# Redesigning a nanobody against a sulfur relay protein, one variant at a time

The target is a TusE/DsrC/DsvC family sulfur relay protein from Alphaproteobacteria.

Target sequence: MTAVALKREEPTLLDDDGLITDFSFWTEELARELAREEGIGDLGETHWAVIRALRNEYERMAAISSMRNVCHQAGIDRRAINDLFGYCLVAWRVAGLPNPGEEAKSYLSGM

Starting nanobody, numbered straight along the chain: DVQLVESGGGLVQPGGSLRLSCAASESIFSNHIMAWYRQGPGEQRELVAVIYRTGSTTYADSVKGRFTISRDNAKNMVYLLMSNLRPEDTAVYYCNRGTSYPWGQGTQVTVSS

Backbone model:
Amino acid sequence: MTAVALKREEPTLLDDDGLITDFSFWTEELARELAREEGIGDLGETHWAVIRALRNEYERMAAISSMRNVCHQAGIDRRAINDLFGYCLVAWRVAGLPNPGEEAKSYLSGM
Amino acid sequence: DVQLVESGGGLVQPGGSLRLSCAASESIFSNHIMAWYRQGPGEQRELVAVIYRTGSTTYADSVKGRFTISRDNAKNMVYLLMSNLRPEDTAVYYCNRGTSYPWGQGTQVTVSS
């Protein structure tokens, strides 16, 4: 019983902060929708490369660790983040990474 | 607040079909991602189908090819056409926006031989 009940109670696609509630709910269509909301426009090959890198890095971490440096940990240049997304939290959201908590969000919005 | 009302559930045999409906009292659907979710016995609520503002759709792997989500923005309606139903599709089905919104009561679908 315990192993089956891992999902959050009554999850919607996005939480009240606009972040995905389950990593597996993400689709490229959702990414396009969120990018549009953030004012990024159409997602190009460079955006998709960043998105894939962030999703791969999230999966690699596997455990509860500090995710406030995920863009750096994924090897993504700060200038690229700024040019493509504005800052790391926007890239986090579009890449469909779940809500990392208030402290991590503060760090991600500062980058 | 706009209230979401699900309907169209029922008892069907395996292989049967049902069309679920989701109504809203106001025009909240045209500017939002809409989705169907379901909660089976002893399970967490899970995402089943999504329809985006562009009209694109995505589906959980377990229902691909069998379920179709659609919407009629003029009527403030969202639908889930379910075909070739299986016992594992038994659940309470809920519609909602992609972003959190007060849940309706849901509609029960029971697939039993």

Every structure and binding outcome here is a computational prediction; none comes from a laboratory measurement.

## R53G

For the R53G variant, the predicted strength of binding shrinks. The starting design stays the best so far.

Arg53 sits in the binder's CDR2, where it forms a salt bridge with the target's Glu33, although the target's like-charged Arg36 is also close. The model gives no reliable placement for the glycine variant, so its new contacts are unknown. A likely reason for the loss is that glycine has no side chain with which to replace the one that reached Glu33.

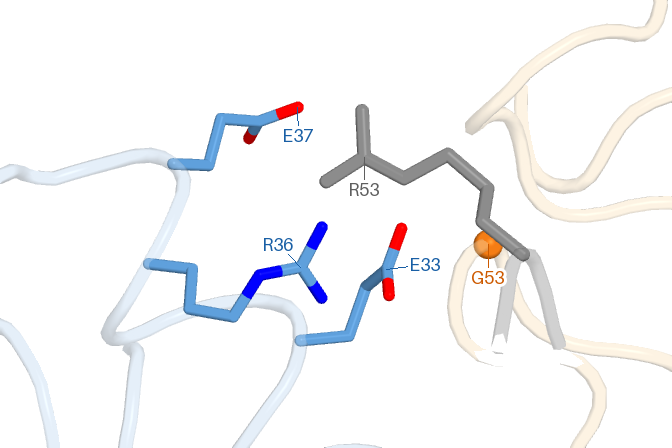
Close-up of R53G, with the old side chain in gray, the new one in orange and the target's Glu33, Arg36 and Glu37 in blue. The close-ups each come from a single predicted structure, whose polar contacts are dashed; the text follows the consensus of the predictions, so the two can differ.

## Y52A + S100K

Assessed with both mutations, the binder is predicted to fall far short of the best design so far, which remains the starting one.

Tyr52, in CDR2, hydrogen-bonds to the target's Thr27 and packs against Glu29 and Leu30. Ser100, in CDR3, makes only slight contact with Thr12, Leu14 and Asp16. The variant's own pose is too uncertain to read. Alanine is much smaller than tyrosine and probably leaves much of that CDR2 contact unfilled, but the two mutations arrive together and the blame can't be divided.

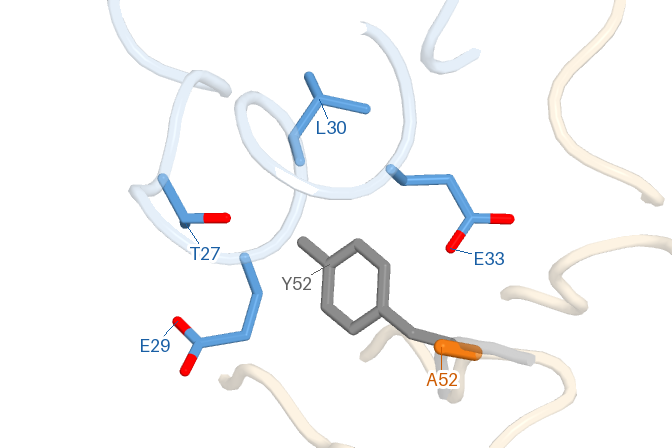
Close-up of Y52A, laid onto the earlier design's pose, with the target's Thr27, Glu29, Leu30 and Glu33.

## Y52T + R97D

From what the model says, this pair likely diminishes binding, and by a large margin. The starting design is still the one to beat.

Position 52 again gives up the tyrosine that meets Thr27, Glu29 and Leu30 on the target. Arg97, in CDR3, has only a light touch on the target's Thr12 and now becomes an acid. No trustworthy pose comes out for the pair. Threonine can still hydrogen-bond, but it is smaller than tyrosine and probably covers less of Leu30. How much the charge reversal at 97 adds is unclear.

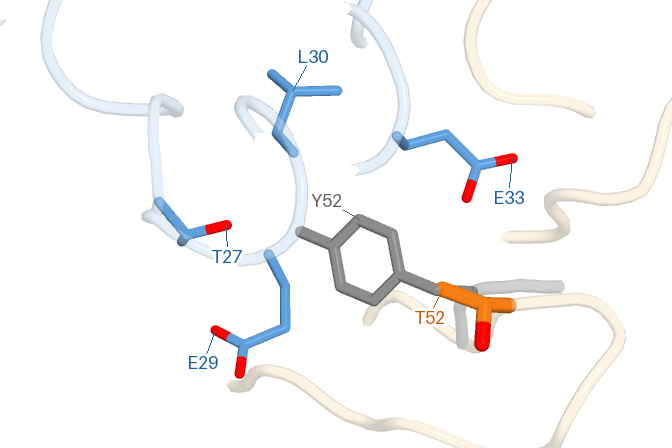
Close-up of Y52T, laid onto the earlier design's pose, with the target's Thr27, Glu29, Leu30 and Glu33.

## V50Y

With V50Y in place, binding to the target is predicted to be much weaker than for the best design so far, so the starting design is kept.

Val50 is a small CDR2 residue that just grazes the target's Leu13. Tyrosine is far bulkier and aromatic, and the model can't place the resulting complex with confidence. One plausible reading is that the larger side chain doesn't fit beside the neighbours present in this version of the binder, which include Tyr52.

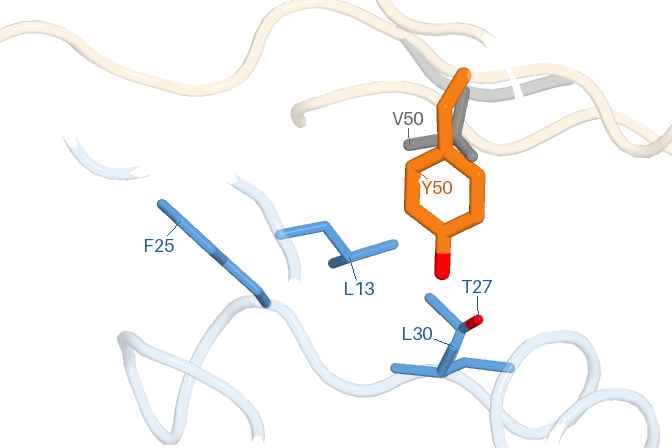
Close-up of V50Y, laid onto the earlier design's pose, with the target's Leu13, Phe25, Thr27 and Leu30.

## T58N + S100K

For the T58N + S100K variant, the predicted strength of binding shrinks, and the starting design carries on unchanged.

Thr58, in CDR2, packs against the target's Thr27, while Ser100 lies lightly against Thr12, Leu14 and Asp16. Lysine might be expected to suit nearby Asp16, yet the pair is weaker overall. Without a dependable pose, the contacts don't explain the result, nor do they show which mutation is responsible.

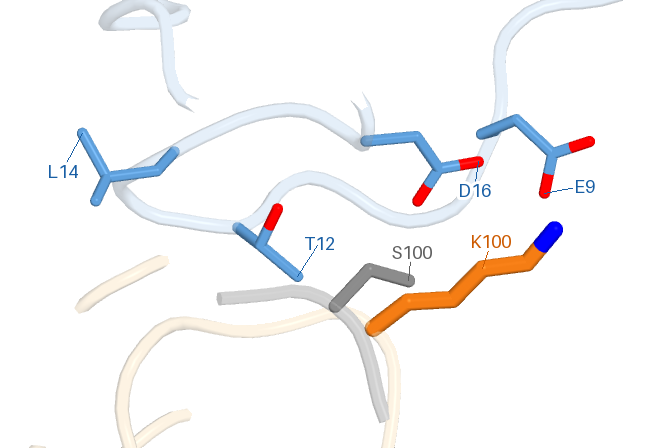
Close-up of S100K, with the target's Glu9, Thr12, Leu14 and Asp16.

## Y52L + R97F

Assessed with Y52L + R97F, the binder is predicted to outperform the best design so far by a wide margin. It becomes the new best, and both mutations are carried forward.

Leu52 gives up the tyrosine's hydrogen bond to the target's Thr27 but still packs on Glu29 and Leu30. Phe97 has no steady contact with the target. Nearby, the backbone of Arg53 now hydrogen-bonds to Glu33, its side chain adds a salt bridge with Glu37, and it no longer sits close to Arg36. Thr99 also comes to pack on Leu14. Greasy leucine probably suits Leu30 well, but this variant alone can't separate its effect from that of Phe97.

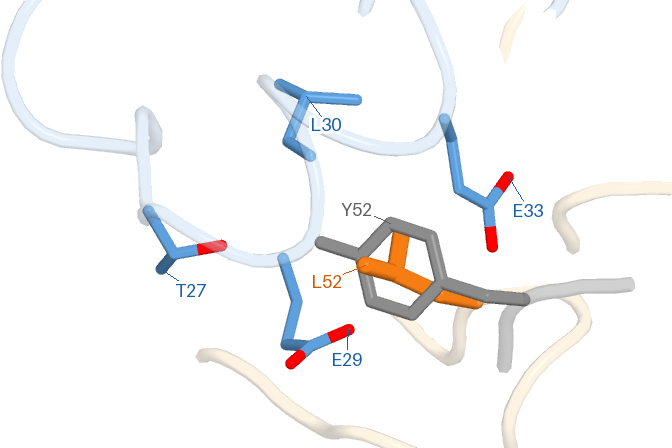
Close-up of Y52L, with the target's Thr27, Glu29, Leu30 and Glu33.

## V50Y, now beside Leu52 and Phe97

From what the model says, V50Y likely enhances binding this time. The variant becomes the new best, and Tyr50 is carried forward.

In this background Val50 already packs on the target's Leu13 and Phe25. Tyr50 keeps both contacts, and its side chain adds a hydrogen bond to the backbone of Phe25. Arg53 loses its salt bridge with Glu37, and Thr58 no longer packs on Phe25. The added bond probably outweighs those losses. The same mutation looked poor in the starting design, so its value appears to depend on its neighbours.

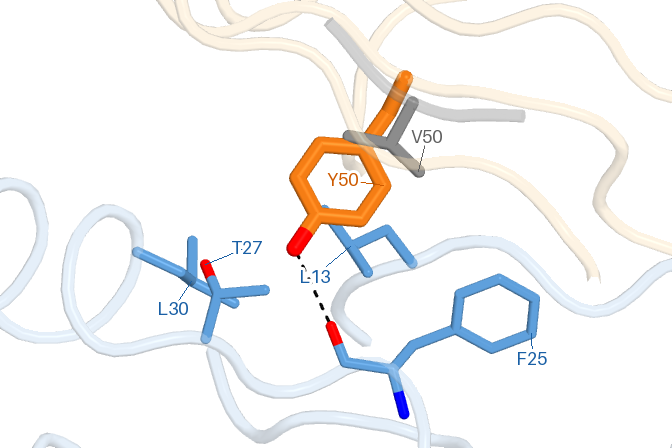
Close-up of V50Y, with the target's Leu13, Phe25, Thr27 and Leu30.

## L52R + S100N

With L52R + S100N in place, binding is predicted to be much weaker than for the best design so far, which keeps its leucine and serine.

Leu52 packs on the target's Glu29 and Leu30. Arginine could in principle attract Glu29, but its charge is a poor match for Leu30, which may be why the exchange costs so much. The model settles on no dependable pose, and Asn100 changes at the same time, so that reading stays tentative.

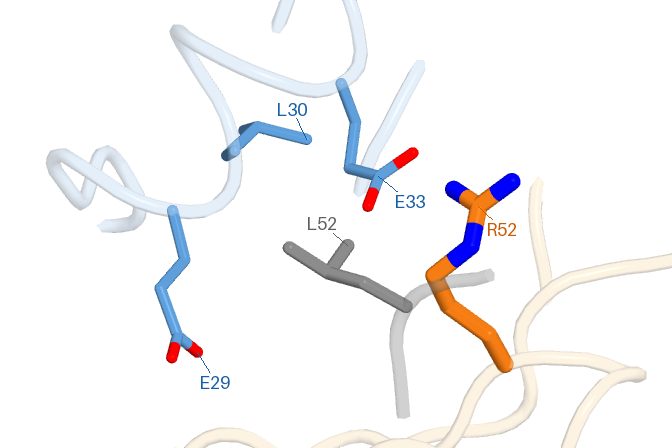
Close-up of L52R, with the target's Glu29, Leu30 and Glu33.

## G98A

For the G98A variant, the predicted strength of binding persists, at about the same level. The best design so far is left as it was.

Gly98, in CDR3, pairs backbone to backbone with the target's Leu13 and Leu14. Ala98 keeps those hydrogen bonds and adds packing on the same two leucines, while Ile33 in CDR1 stops packing on Leu13. The small methyl group is apparently tolerated, with its new contact perhaps offset by the one lost.

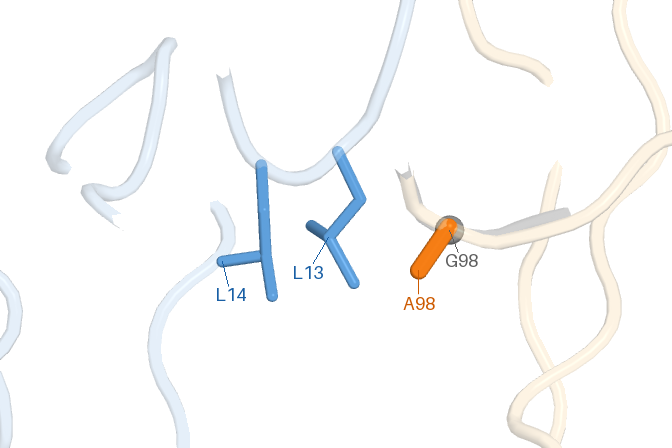
Close-up of G98A, with the target's Leu13 and Leu14.

## S100H

Assessed with S100H, the binder is predicted to perform like the best design so far, and Ser100 is retained.

Ser100 only brushes the target's Thr12, Leu14 and Asp16. The larger His100 packs on Asp16, yet this brings no predicted gain. The extra contact may simply be worth little at this spot.

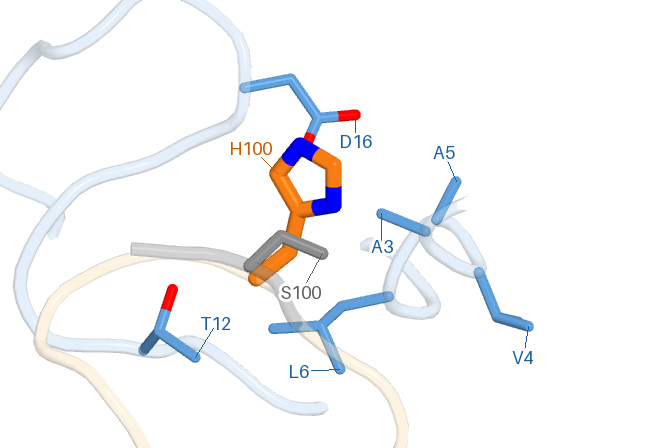
Close-up of S100H, with the target's Ala3, Val4, Ala5, Leu6, Thr12 and Asp16.

## G98T

From what the model says, G98T likely diminishes binding, so Gly98 stays in the best design so far.

Thr98 preserves the backbone hydrogen bonds to the target's Leu13 and Leu14 and packs on both. Ser100 even gains a hydrogen bond to Asp16. Ile33 loses its packing on Leu13, but the same loss accompanies G98A, which holds level. The contacts therefore don't account for the drop; threonine's greater bulk at this tight backbone pairing is a possible cause.

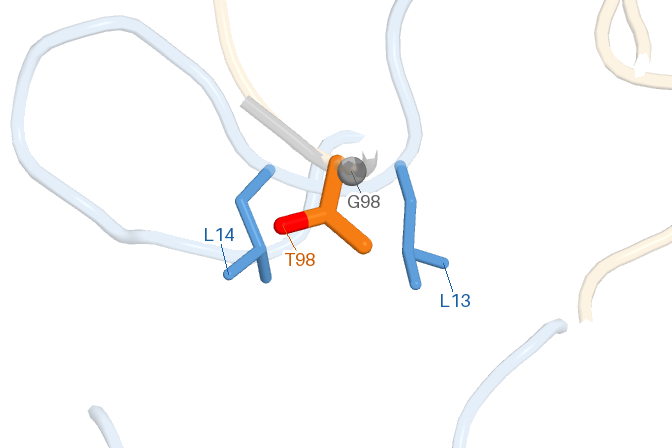
Close-up of G98T, with the target's Leu13 and Leu14.

## L52Y

With L52Y in place, binding is predicted to be much weaker than for the best design so far. Leu52 is kept.

This mutation restores the starting residue at position 52, now with Tyr50 and Phe97 around it. Leu52 packs on the target's Glu29 and Leu30; for Tyr52 the model offers no pose firm enough to interpret. Because nothing else changes, the comparison isolates leucine's advantage in this background. Two bulky tyrosines at 50 and 52 may crowd each other, which would also fit the poor showing of V50Y in the starting design.

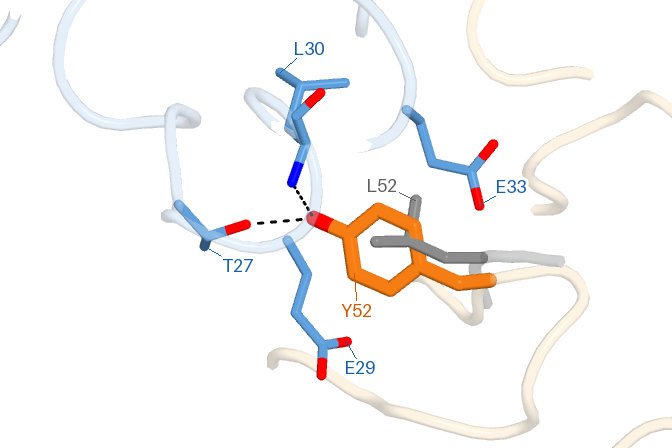
Close-up of L52Y, with the target's Thr27, Glu29, Leu30 and Glu33.

## T99D

For the T99D variant, the predicted strength of binding shrinks greatly, and Thr99 remains.

Thr99, in CDR3, packs on the target's Leu14. Asp99 makes only faint contact with Thr12 and Leu14, although Ser100 gains a hydrogen bond to Asp16. A negative charge is probably unwelcome here, next to a greasy leucine and close to the target's own acids, Asp15 and Asp16.

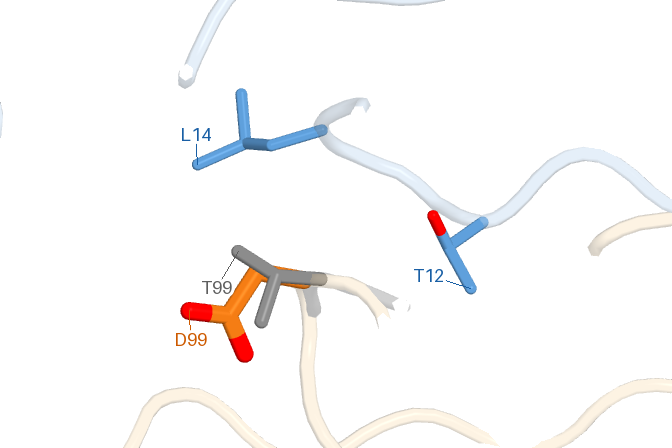
Close-up of T99D, with the target's Thr12 and Leu14.

## T99S

Assessed with T99S, the binder is predicted to perform like the best design so far, which carries on with threonine.

Serine lacks threonine's methyl group, and the packing on the target's Leu14 thins to light touches on Thr12, Leu14 and Asp15. Since binding holds level, that packing seems dispensable. This also suggests that the charge, more than the lost contact, is what hurts T99D.

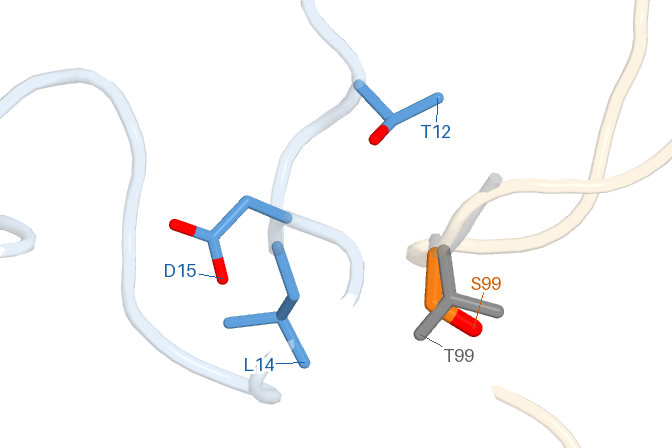
Close-up of T99S, with the target's Thr12, Leu14 and Asp15.

## Y50L

From what the model says, Y50L likely diminishes binding by a large margin. Tyr50 is retained.

Leu50 still packs on the target's Leu13 and Phe25, but it can't make the side-chain hydrogen bond to the backbone of Phe25. Thr58 regains packing on Phe25 and Ser100 bonds to Asp16, while Ile33 loses its contact with Glu33. The missing polar group of tyrosine is the likeliest reason, since the greasy contacts at position 50 survive.

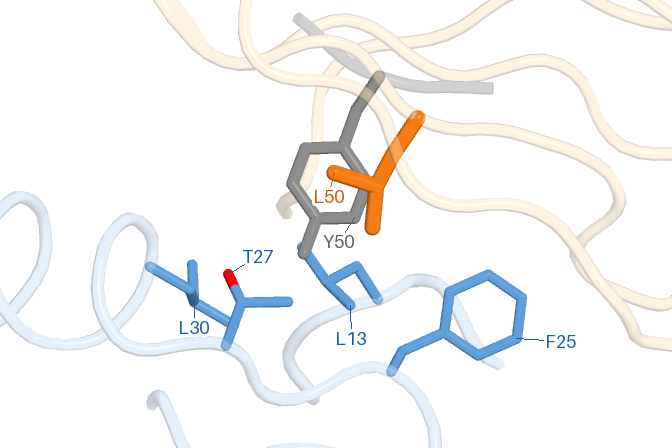
Close-up of Y50L, with the target's Leu13, Phe25, Thr27 and Leu30.

## I33L

With I33L in place, binding is predicted to be about the same as for the best design so far, and Ile33 stays.

Ile33, in CDR1, packs on the target's Leu13 and Glu33. Leu33 keeps the first contact and drops the second. The two side chains are equally greasy and similar in size, which probably explains why the exchange is neutral.

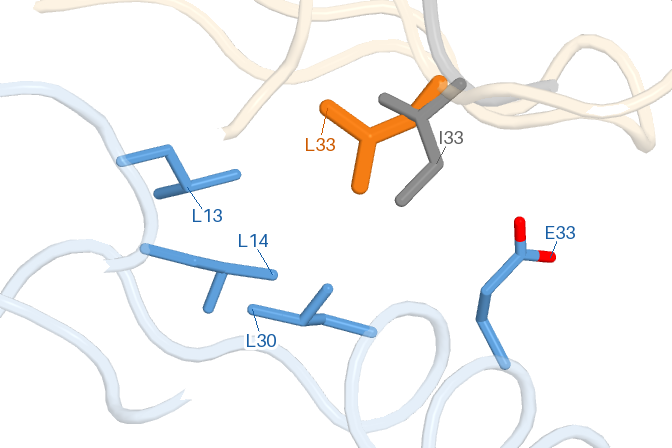
Close-up of I33L, with the target's Leu13, Leu14, Leu30 and Glu33.

## R53T

For the R53T variant, the predicted strength of binding grows. It becomes the new best, and Thr53 is carried forward.

Arg53 packs on the target's Glu33 and forms a salt bridge with it. Thr53 gives up the charge but still packs there, and it hydrogen-bonds to Glu33 through both its backbone and its side chain. A compact polar residue may suit this spot better than a long charged one, whereas glycine, tried earlier, offers no side chain at all.

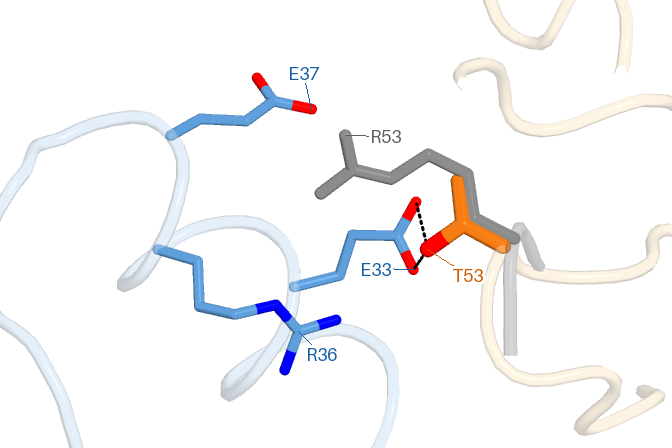
Close-up of R53T, with the target's Glu33, Arg36 and Glu37.

## S100Y

Assessed with S100Y, the binder is predicted to perform like the best design so far, so Ser100 stays.

Ser100 lies lightly against the target's Glu10, Thr12, Leu14 and Asp16. Tyr100 packs on Glu10 instead. As with histidine, a larger side chain finds a contact without a predicted benefit, perhaps because this edge of the interface adds little.

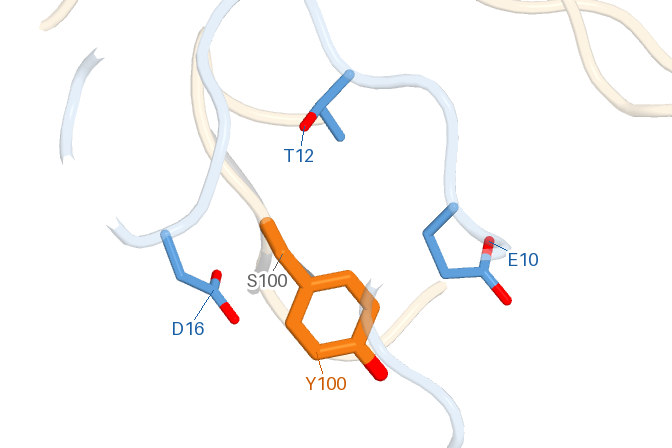
Close-up of S100Y, with the target's Glu10, Thr12 and Asp16.

## The final design

The overall best is the R53T variant, which combines V50Y, Y52L, R53T and R97F. It is predicted to bind far more strongly than the starting design.

Final nanobody: DVQLVESGGGLVQPGGSLRLSCAASESIFSNHIMAWYRQGPGEQRELVAYILTTGSTTYADSVKGRFTISRDNAKNMVYLLMSNLRPEDTAVYYCNFGTSYPWGQGTQVTVSS

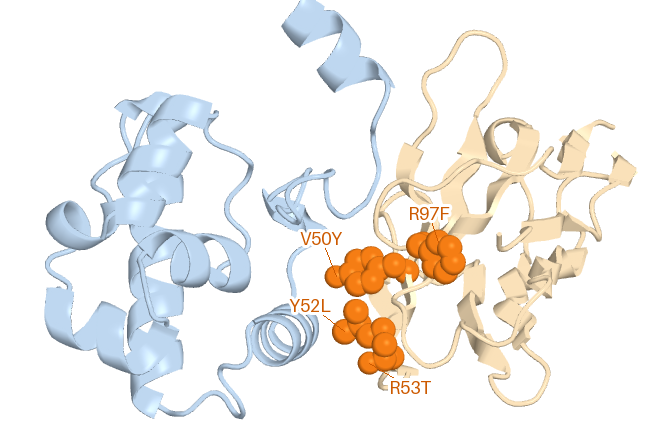
The whole final complex, with the target in pale blue, the binder in pale orange and the side chains that differ from the start as orange spheres.

## What this target wants from a binder

The predictions favor a CDR2 that does most of the work. At position 50, they favor tyrosine, which packs on the target's Leu13 and Phe25 and hydrogen-bonds to the backbone of Phe25, but only once leucine and phenylalanine are in place at 52 and 97. At 52, they favor leucine against Leu30 and Glu29. Going back to tyrosine there is costly beside Tyr50; alanine, threonine and arginine also did poorly, though always with a second mutation. At 53, a small polar side chain that can hydrogen-bond to Glu33 is favored over arginine, and glycine is best avoided.

In CDR3, position 98 is best kept small, so that its backbone can pair with Leu13 and Leu14: glycine or alanine, not threonine. Position 99 accepts threonine or serine but not aspartate, in a neighbourhood that already holds Asp15 and Asp16. Position 100 is permissive: serine, histidine and tyrosine come out level, while lysine and asparagine were tried only in company and remain unresolved. The same caution applies to Phe97, which arrived with Leu52 and touches nothing steadily, and to asparagine at 58.

In CDR1, position 33 needs a greasy side chain against Leu13, and isoleucine and leucine serve equally well. Around these positions, the framework residues Tyr37, Leu47 and Trp103 also touch the target in the final model, but none was varied, so their importance is untested even by prediction.